# Redesigning a minibinder for the flagellar protein FliT

The target was the flagellar protein FliT from Paraburkholderia: MNANAQMNQAQLVERVYAMTLEIEEAVQLSDWRRASRLTSERSPLLHSIAVGQEPASLELIRRIRALDIARLDAARTAQTELSQEYHAAVAGMNAARQYQSMARY

The starting binder was: PPPPSRKEAILLAIAIFILIYYFATDYLYVWSRLVDDDDDDDDDDEEELSKISRYSRVALKGAKEMMEIGDSL

Predicted structure:
């Protein structure tokens, strides 16, 4: 007996799944700002999902979990690559600064 | 592609950290409850929690390193 002021559980799970697909699209395009915004917006909906879901909803939840794990790996890799690129750029600037009498800066 | 500017690198690192942070907190708190509560073999949960916690620390460390490098330029 829920007032329909909130989504029912099946609709909620479907909404979370749709947001998860939007997050995956953002990650695939390296649009990390949109991905992080969507993830923060999805979080309260996730916390509203109750235990004891229908089999169809459980399948969607498993798909969401698999997509989240894959995106977590992608995000970790992107963070590492971004850090490495920035460190390499700084190291190159420091080397150039040390040899600035030989290279025209 | 060329490296991002200092400001762009910091914003990207923060965005990626926010994504990983929400993921780690939501995953550990919510998803393990919803998908398979009948599996009583919970010893693996400490490994998954440790892995996700490590991802969050790596992302935070990366964001802090980029802010420090930008300040040194």
């Amino acid at each position: 007996m829920n007032a329909n002021a909130q989504m029912n559980q099946a609709q909620l799970v479907e909404r979370v799944y749709a947001m998860t697909l939007e997050i995956e699209e953002a990650v695939q395009l390296s649009d990390w700002r949109r991905a992080s915004r969507l993830t923060s917006e999805r979080s309260p909906l996730l916390h509203s999902i109750a235990v004891g879901q229908e089999p169809a909803s459980l399948e969607l939840i498993r798909r969401i979990r698999a997509l989240d794990i894959a995106r977590l790996d992608a995000a970790r890799t992107a963070q590492t690559e971004l850090s490495q690129e920035y460190h390499a750029a700084v190291a190159g600037m420091n080397a150039a600064r040390q040899y600035q009498s030989m290279a025209r800066y | 592609p060329p490296p991002p500017s200092r400001k762009e690198a910091i914003l990207l690192a923060i965005a990626i950290f926010i994504l990983i942070y929400y993921f780690a907190t939501d995953y550990l708190y919510v998803w393990s409850r919803l998908v398979d509560d009948d599996d009583d073999d919970d010893d693996d949960d400490e490994e998954e929690l440790s892995k996700i916690s490590r991802y969050s620390r790596v992302a935070l460390k990366g964001a802090k390193e980029m802010m420090e490098i930008g300040d040194s330029l």

Every structure and every effect on binding described here was a computer prediction, not a measurement.

## 1. I16F+F23L

We begin in the binder's first helix, where I16 touched target W32, A75, A78 and Q79, and F23 touched target T39, D68, R71 and L72. Compared with the start, I16F+F23L produced tighter predicted binding and became the working design. F16 traded target A75 for L82, while the smaller L23 kept the same partners. Longer reach at 16 or an easier fit at 23 may have helped.

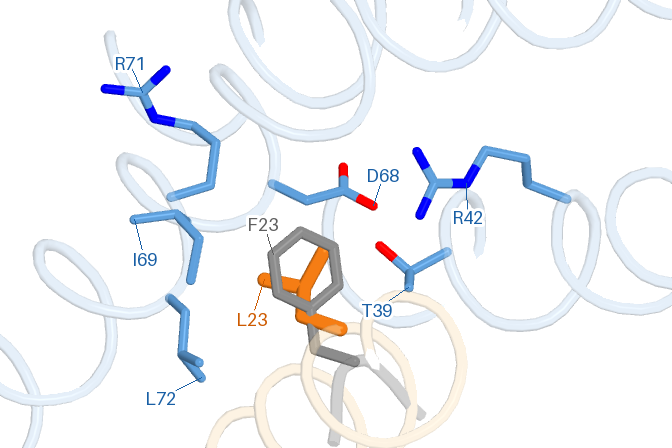
F23L is shown with the old side chain gray, the new one orange, and target T39, D68, R71 and L72 blue. Here and below, any dashes link polar atoms that lie close in one sampled model; the text goes by what most predictions agree on, which may be fewer bonds.

## 2. V30I+M66A

In the working design, V30 touched target L46, while M66, on the binder's second helix, had no steady partner. This mutant seemed to bind more strongly in the prediction, and both replacements were kept. I30 added target I64 and R65, and A66 met target Y86. Perhaps isoleucine filled spare room, or alanine allowed a closer approach.

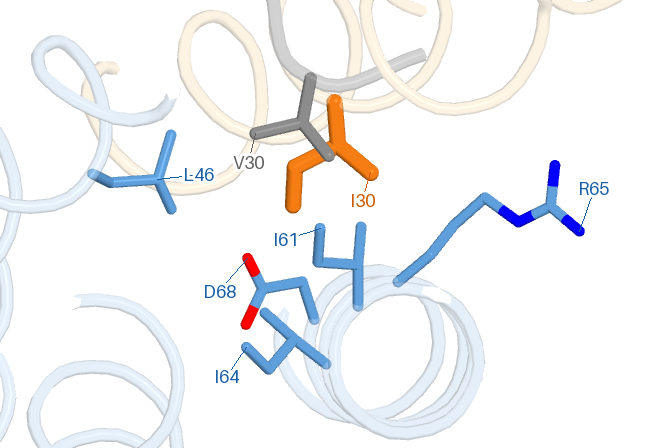
V30I is shown with target L46, I64 and R65.

## 3. Y29F+W31T+V35L

Binder Y29 touched target L46 and H47 and hydrogen-bonded to nearby backbone. Binder W31 leaned on target R65, and V35, in the binder's loop, had no regular contact. The predicted effect was favorable, and this became the working design.

F29 kept the packing without the hydrogen bonds, T31 hydrogen-bonded to target R65, and L35 reached target I61, R62 and R65. The new contacts plausibly outweighed those lost, though no single replacement could claim the credit.

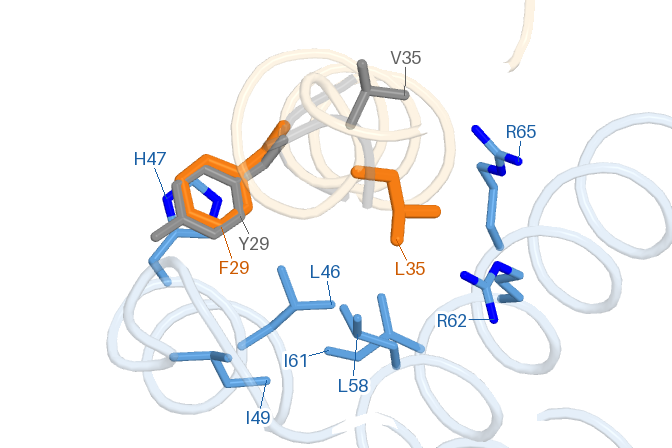
Y29F and V35L appear with target L46, H47, I61, R62 and R65.

## 4. L19V+I69E

Binder L19 sat among target W32, A35, S36, T39 and A75, while binder I69 touched target Y86 and V90. Binding was predicted to be far looser, so the working design stayed. V19 fell short of target T39 and A75, and E69 only grazed its partners. Lost nonpolar packing at either site could have been responsible.

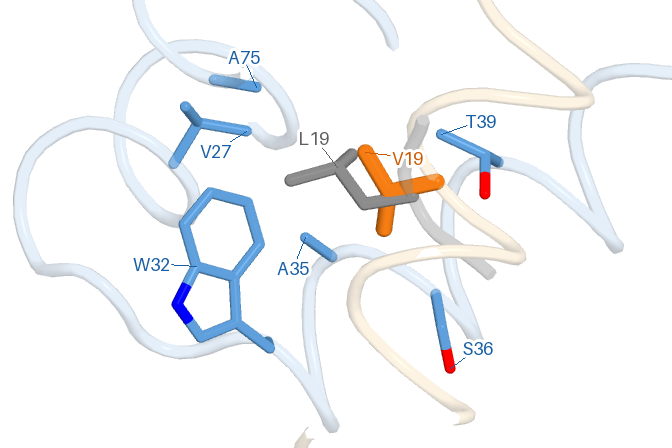
L19V is shown with target W32, A35, S36, T39 and A75.

## 5. F17Y+L19V

Binder F17 rested on target Q79 and Y86, and L19 occupied the patch around target W32. F17Y+L19V was a comparable binder by prediction and was not adopted. Y17 left target Y86 but hydrogen-bonded to Q79, while V19 again lost reach. Either valine cost little, or the tyrosine compensated for it.

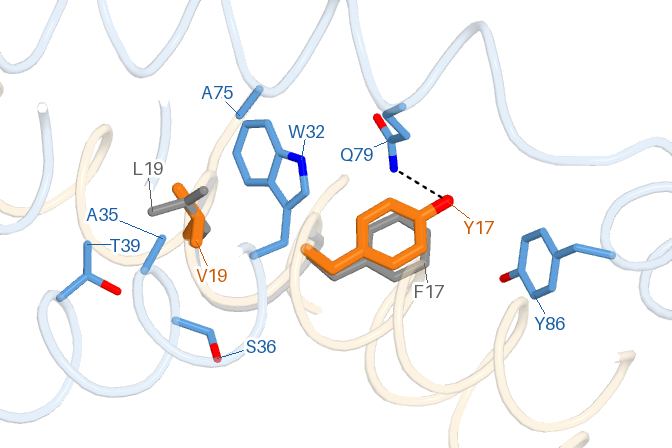
L19V and F17Y appear with target W32, A35, S36, Q79 and Y86.

## 6. L19V+D45R+R57K

Binder L19 spanned target W32, T39 and A75, whereas binder D45 and R57 had no lasting contacts. These replacements disfavored binding in the model and were dropped. V19 lost the same partners as before, R45 brushed target I69, and K57 stayed clear. The shorter side chain or the altered charge may have hurt.

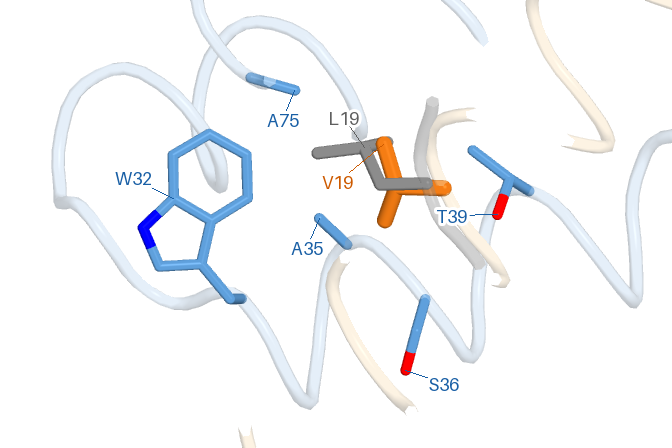
L19V appears among target W32, A35, S36, T39 and A75.

## 7. F16M+Y22Q

Binder F16 touched target W32, A75, A78, Q79 and L82, and Y22 covered target T39, S40 and S43. Against the working design, this pair produced far looser predicted binding and was discarded. M16 kept the ring's partners. Q22 hydrogen-bonded to target S40 but left S43, and binder D26 lost its hydrogen bonds to target S43 and H47. That suggested trouble around position 22.

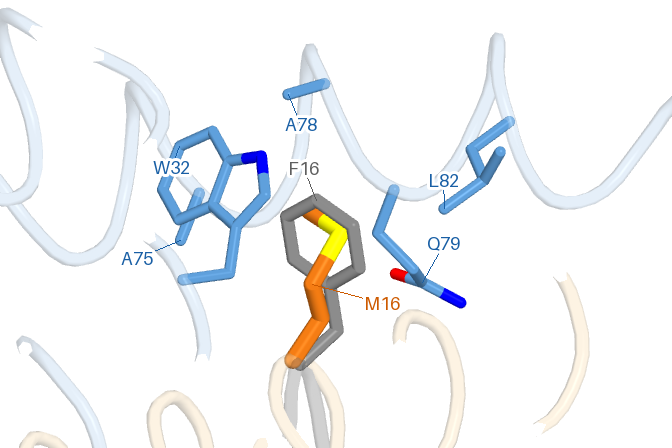
F16M is shown with target W32, A75, A78, Q79 and L82.

## 8. R6N+F16M

Binder R6 touched target A89, and F16 lay between target W32 and L82. This mutant seemed, in the model, to bind about as strongly as the working design, which stayed in place. Both new residues kept the old contacts. Flexible, nonpolar methionine apparently could stand in for the ring, making Y22Q the likelier culprit in the previous mutant.

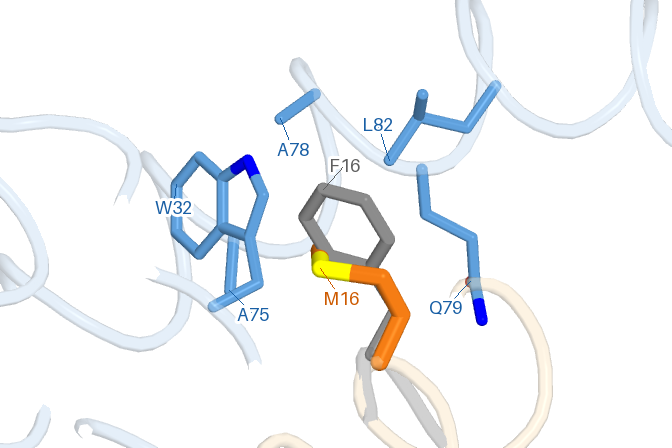
F16M appears among target W32, A75, A78, Q79 and L82.

## 9. F16I+Y22H+I69E

In the binder, F16 reached target L82, Y22 reached target S43, and I69 lay on target Y86 and V90. The computed effect was strongly unfavorable, and nothing was kept. I16 lost target L82, H22 lost target S43, and E69 exchanged its packing for a hydrogen bond to target Y86. That bond probably could not repay the lost packing.

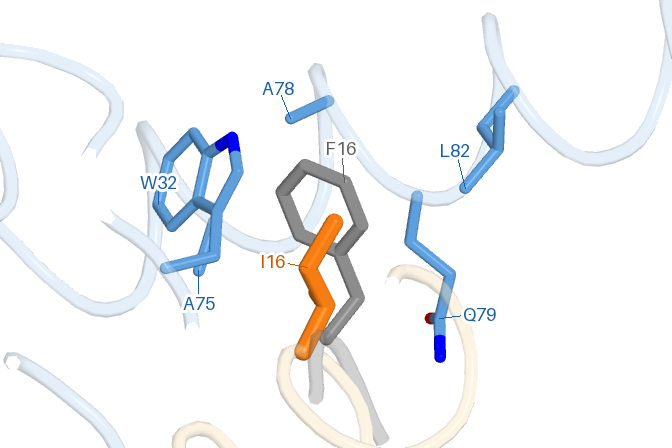
F16I is shown with target W32, A75, A78, Q79 and L82.

## 10. R6W+L23P

Binder R6 met target A89, and L23 nestled against target T39, D68, R71 and L72. The forecast was much looser binding, leaving the working design unchanged. The mutant could not be placed reliably, so there were no contacts to interpret. Proline was the natural suspect, since it lacks the backbone amide hydrogen needed in the middle of a helix.

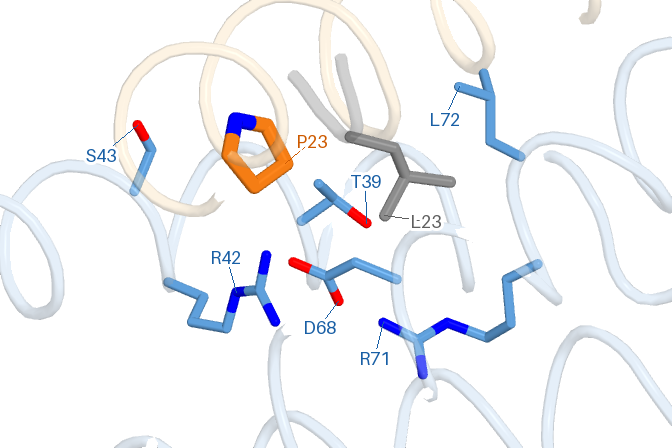
L23P is laid onto the earlier design's pose, beside target T39, D68, R71 and L72.

## 11. L11M+F16M+Y27R

Binder L11 touched target R33, F16 the patch around target W32, and Y27 target R65 and I69. The mutant was a far weaker predicted binder and was set aside. M11 only skimmed target R33, M16 lost target A75, and R27 kept only target I69. With F16M tolerated earlier, suspicion fell on the others, and R27 may have been repelled by target R65.

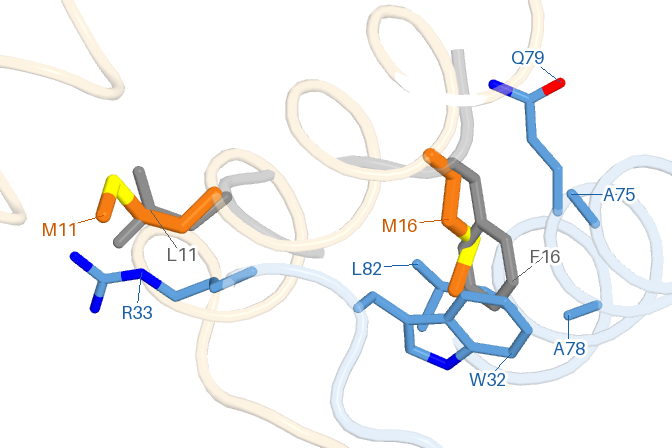
F16M and L11M appear with target W32, R33, A75 and L82.

## 12. L19T+R33L

Binder L19 bridged target W32, T39 and A75, and the binder's own R33 touched target V51. The pair was predicted to disfavor binding and was not retained. L33 added target I49 and I61. T19 hydrogen-bonded to the backbone of target S36 but lost T39 and A75. A small polar residue probably suited this largely nonpolar spot poorly.

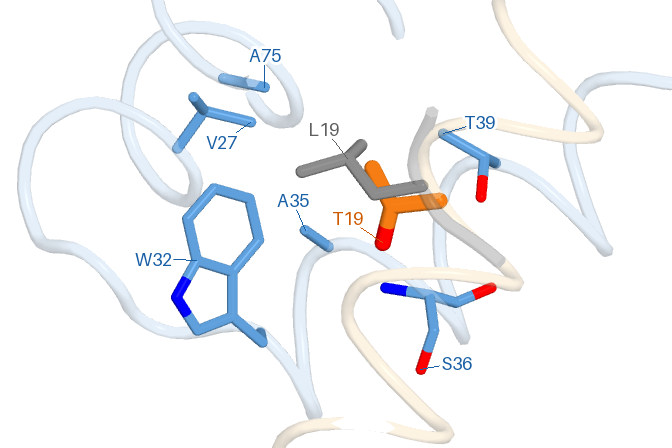
L19T is shown with target W32, A35, S36, T39 and A75.

## 13. L23F+E68N

Binder L23 lay against target T39, D68, R71 and L72, while binder E68 had no stable partner. These replacements produced far looser predicted binding than the working design, which was retained. No trustworthy placement emerged. The ring may have crowded its site, although the starting binder had accommodated F23, and a role for E68N could not be excluded.

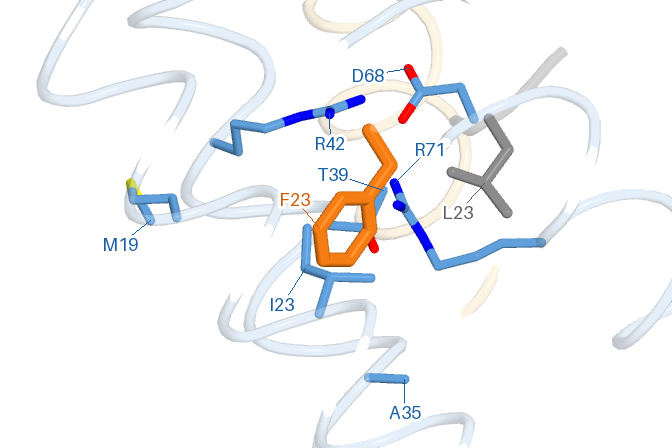
L23F is laid onto the earlier design's pose, near target T39, R42, D68 and R71.

## 14. Y55S+E68K

On the binder's second helix, Y55 leaned on target R76, and E68 made no persistent contact. The modelled mutant seemed to bind much less strongly and was dropped. Neither new residue held onto the target, and binder L12 and A13 lost target L82 and Y86, respectively. Removing the ring may have unsettled how both helices sat, though the charge reversal could also have mattered.

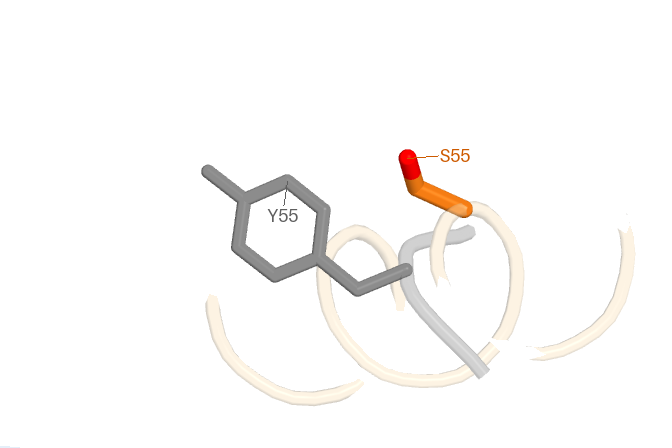
Y55S is shown with the old binder laid onto the new pose and no target residue near enough to draw.

## 15. S5H+G62I+E65L

Binder S5 had no steady partner, and binder G62 and E65 just brushed target Y86. The predicted effect was strongly unfavorable, so the working design stood. H5 stayed free, I62 met target Q79, and L65 met target S83 and Y86. Meanwhile, binder A13 lost target Y86 and binder F17 lost target Q79. The added bulk may have competed with the first helix for the same surface.

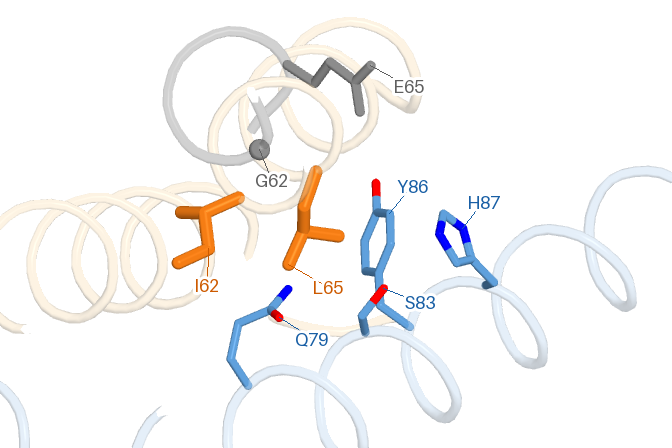
E65L and G62I appear near target Q79, S83 and Y86, with the old binder laid onto the new pose.

## 16. L23M+Y55F

Binder L23 touched target T39, D68, R71 and L72, and Y55 touched target R76. The prediction was for looser binding, and neither replacement was kept. F55 still met target R76, but M23 lost target T39 and D68. Unbranched methionine perhaps fitted less snugly, although the missing hydroxyl at 55 might have contributed.

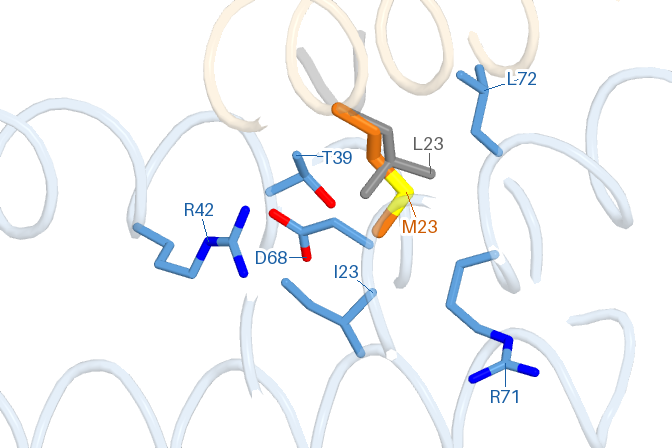
L23M is shown with target T39, D68, R71 and L72.

## 17. I20M+I30L+R33K

Binder I20 touched target L72, A75 and R76, binder I30 touched target L46, I64 and R65, and binder R33 touched target V51. This was a weaker binder by prediction and was passed over. M20 lost target R76, K33 scarcely reached target V51, and L30 kept its partners. Binder T31 also lost its hydrogen bond to target R65, so small losses may have added up.

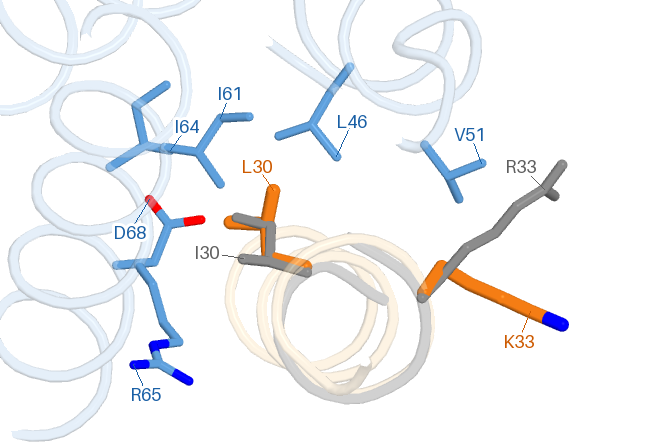
I30L and R33K appear with target L46, V51, I64 and R65.

## 18. F17L+I30T

Binder F17 rested on target Q79 and Y86, and I30 on target L46, I64 and R65. The replacements heavily disfavored modelled binding and were rejected. L17 had no steady contact, and T30 touched target L46 and I61 but lost I64 and R65. Shrinking these hydrophobic side chains, and making one polar, probably left too much surface uncovered.

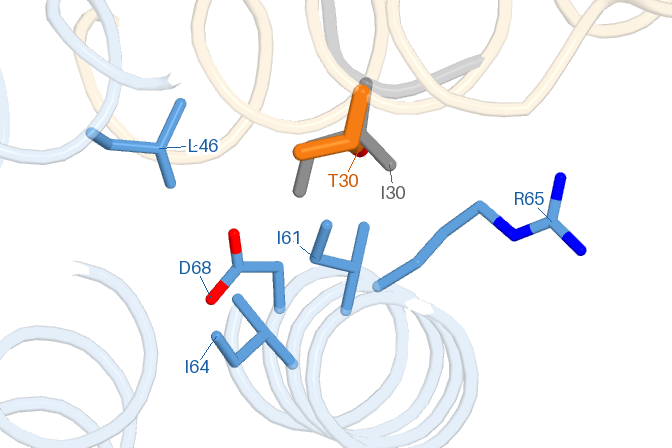
I30T is shown with target L46, I61, I64 and R65.

## What FliT wants from a binder

The best design was the third mutant, carrying I16F+F23L+Y29F+V30I+W31T+V35L+M66A, and its predicted binding was far better than the start's.

Its sequence was: PPPPSRKEAILLAIAFFILIYYLATDYLFITSRLLDDDDDDDDDDEEELSKISRYSRVALKGAKEAMEIGDSL

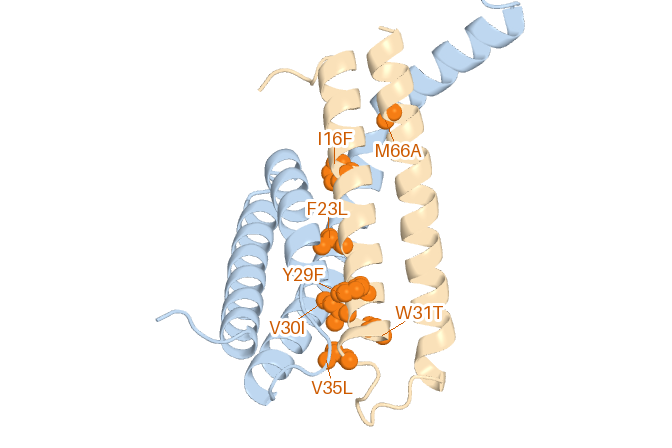
The final complex shows the target in pale blue, the binder in pale orange, and side chains changed from the start as orange spheres.

So what should we take away? The predictions favored a largely hydrophobic face along the binder's first helix. That meant phenylalanine or methionine at 16 reaching target L82, an aromatic ring at 17 beside target Q79, leucine at 19 against target W32, and isoleucine at 20 on target L72. Leucine fared best at 23, between target T39 and L72, with tyrosines at 22 and 27. Farther along, binder F29, I30 and L35 covered the region around target L46, I61 and R65.

Polar contacts complemented that face. Binder D26 formed a salt bridge with target R42 and hydrogen bonds with S43 and H47, binder T31 hydrogen-bonded to target R65, and binder D38 paired with target R62. On the binder's second helix, the favored design had a ring at 55, small residues at 62 and 66, and a nonpolar side chain at 69.

Because replacements always came in groups, these preferences remained inferences. With that caution, the predictions argued against proline or extra bulk at binder position 23, smaller polar residues at 19, 22, 30 or 55, arginine at 27, glutamate at 69, and bulky nonpolar residues at 62 and 65. Overall, they favored keeping the packing intact, since a new hydrogen bond seldom made up for its loss.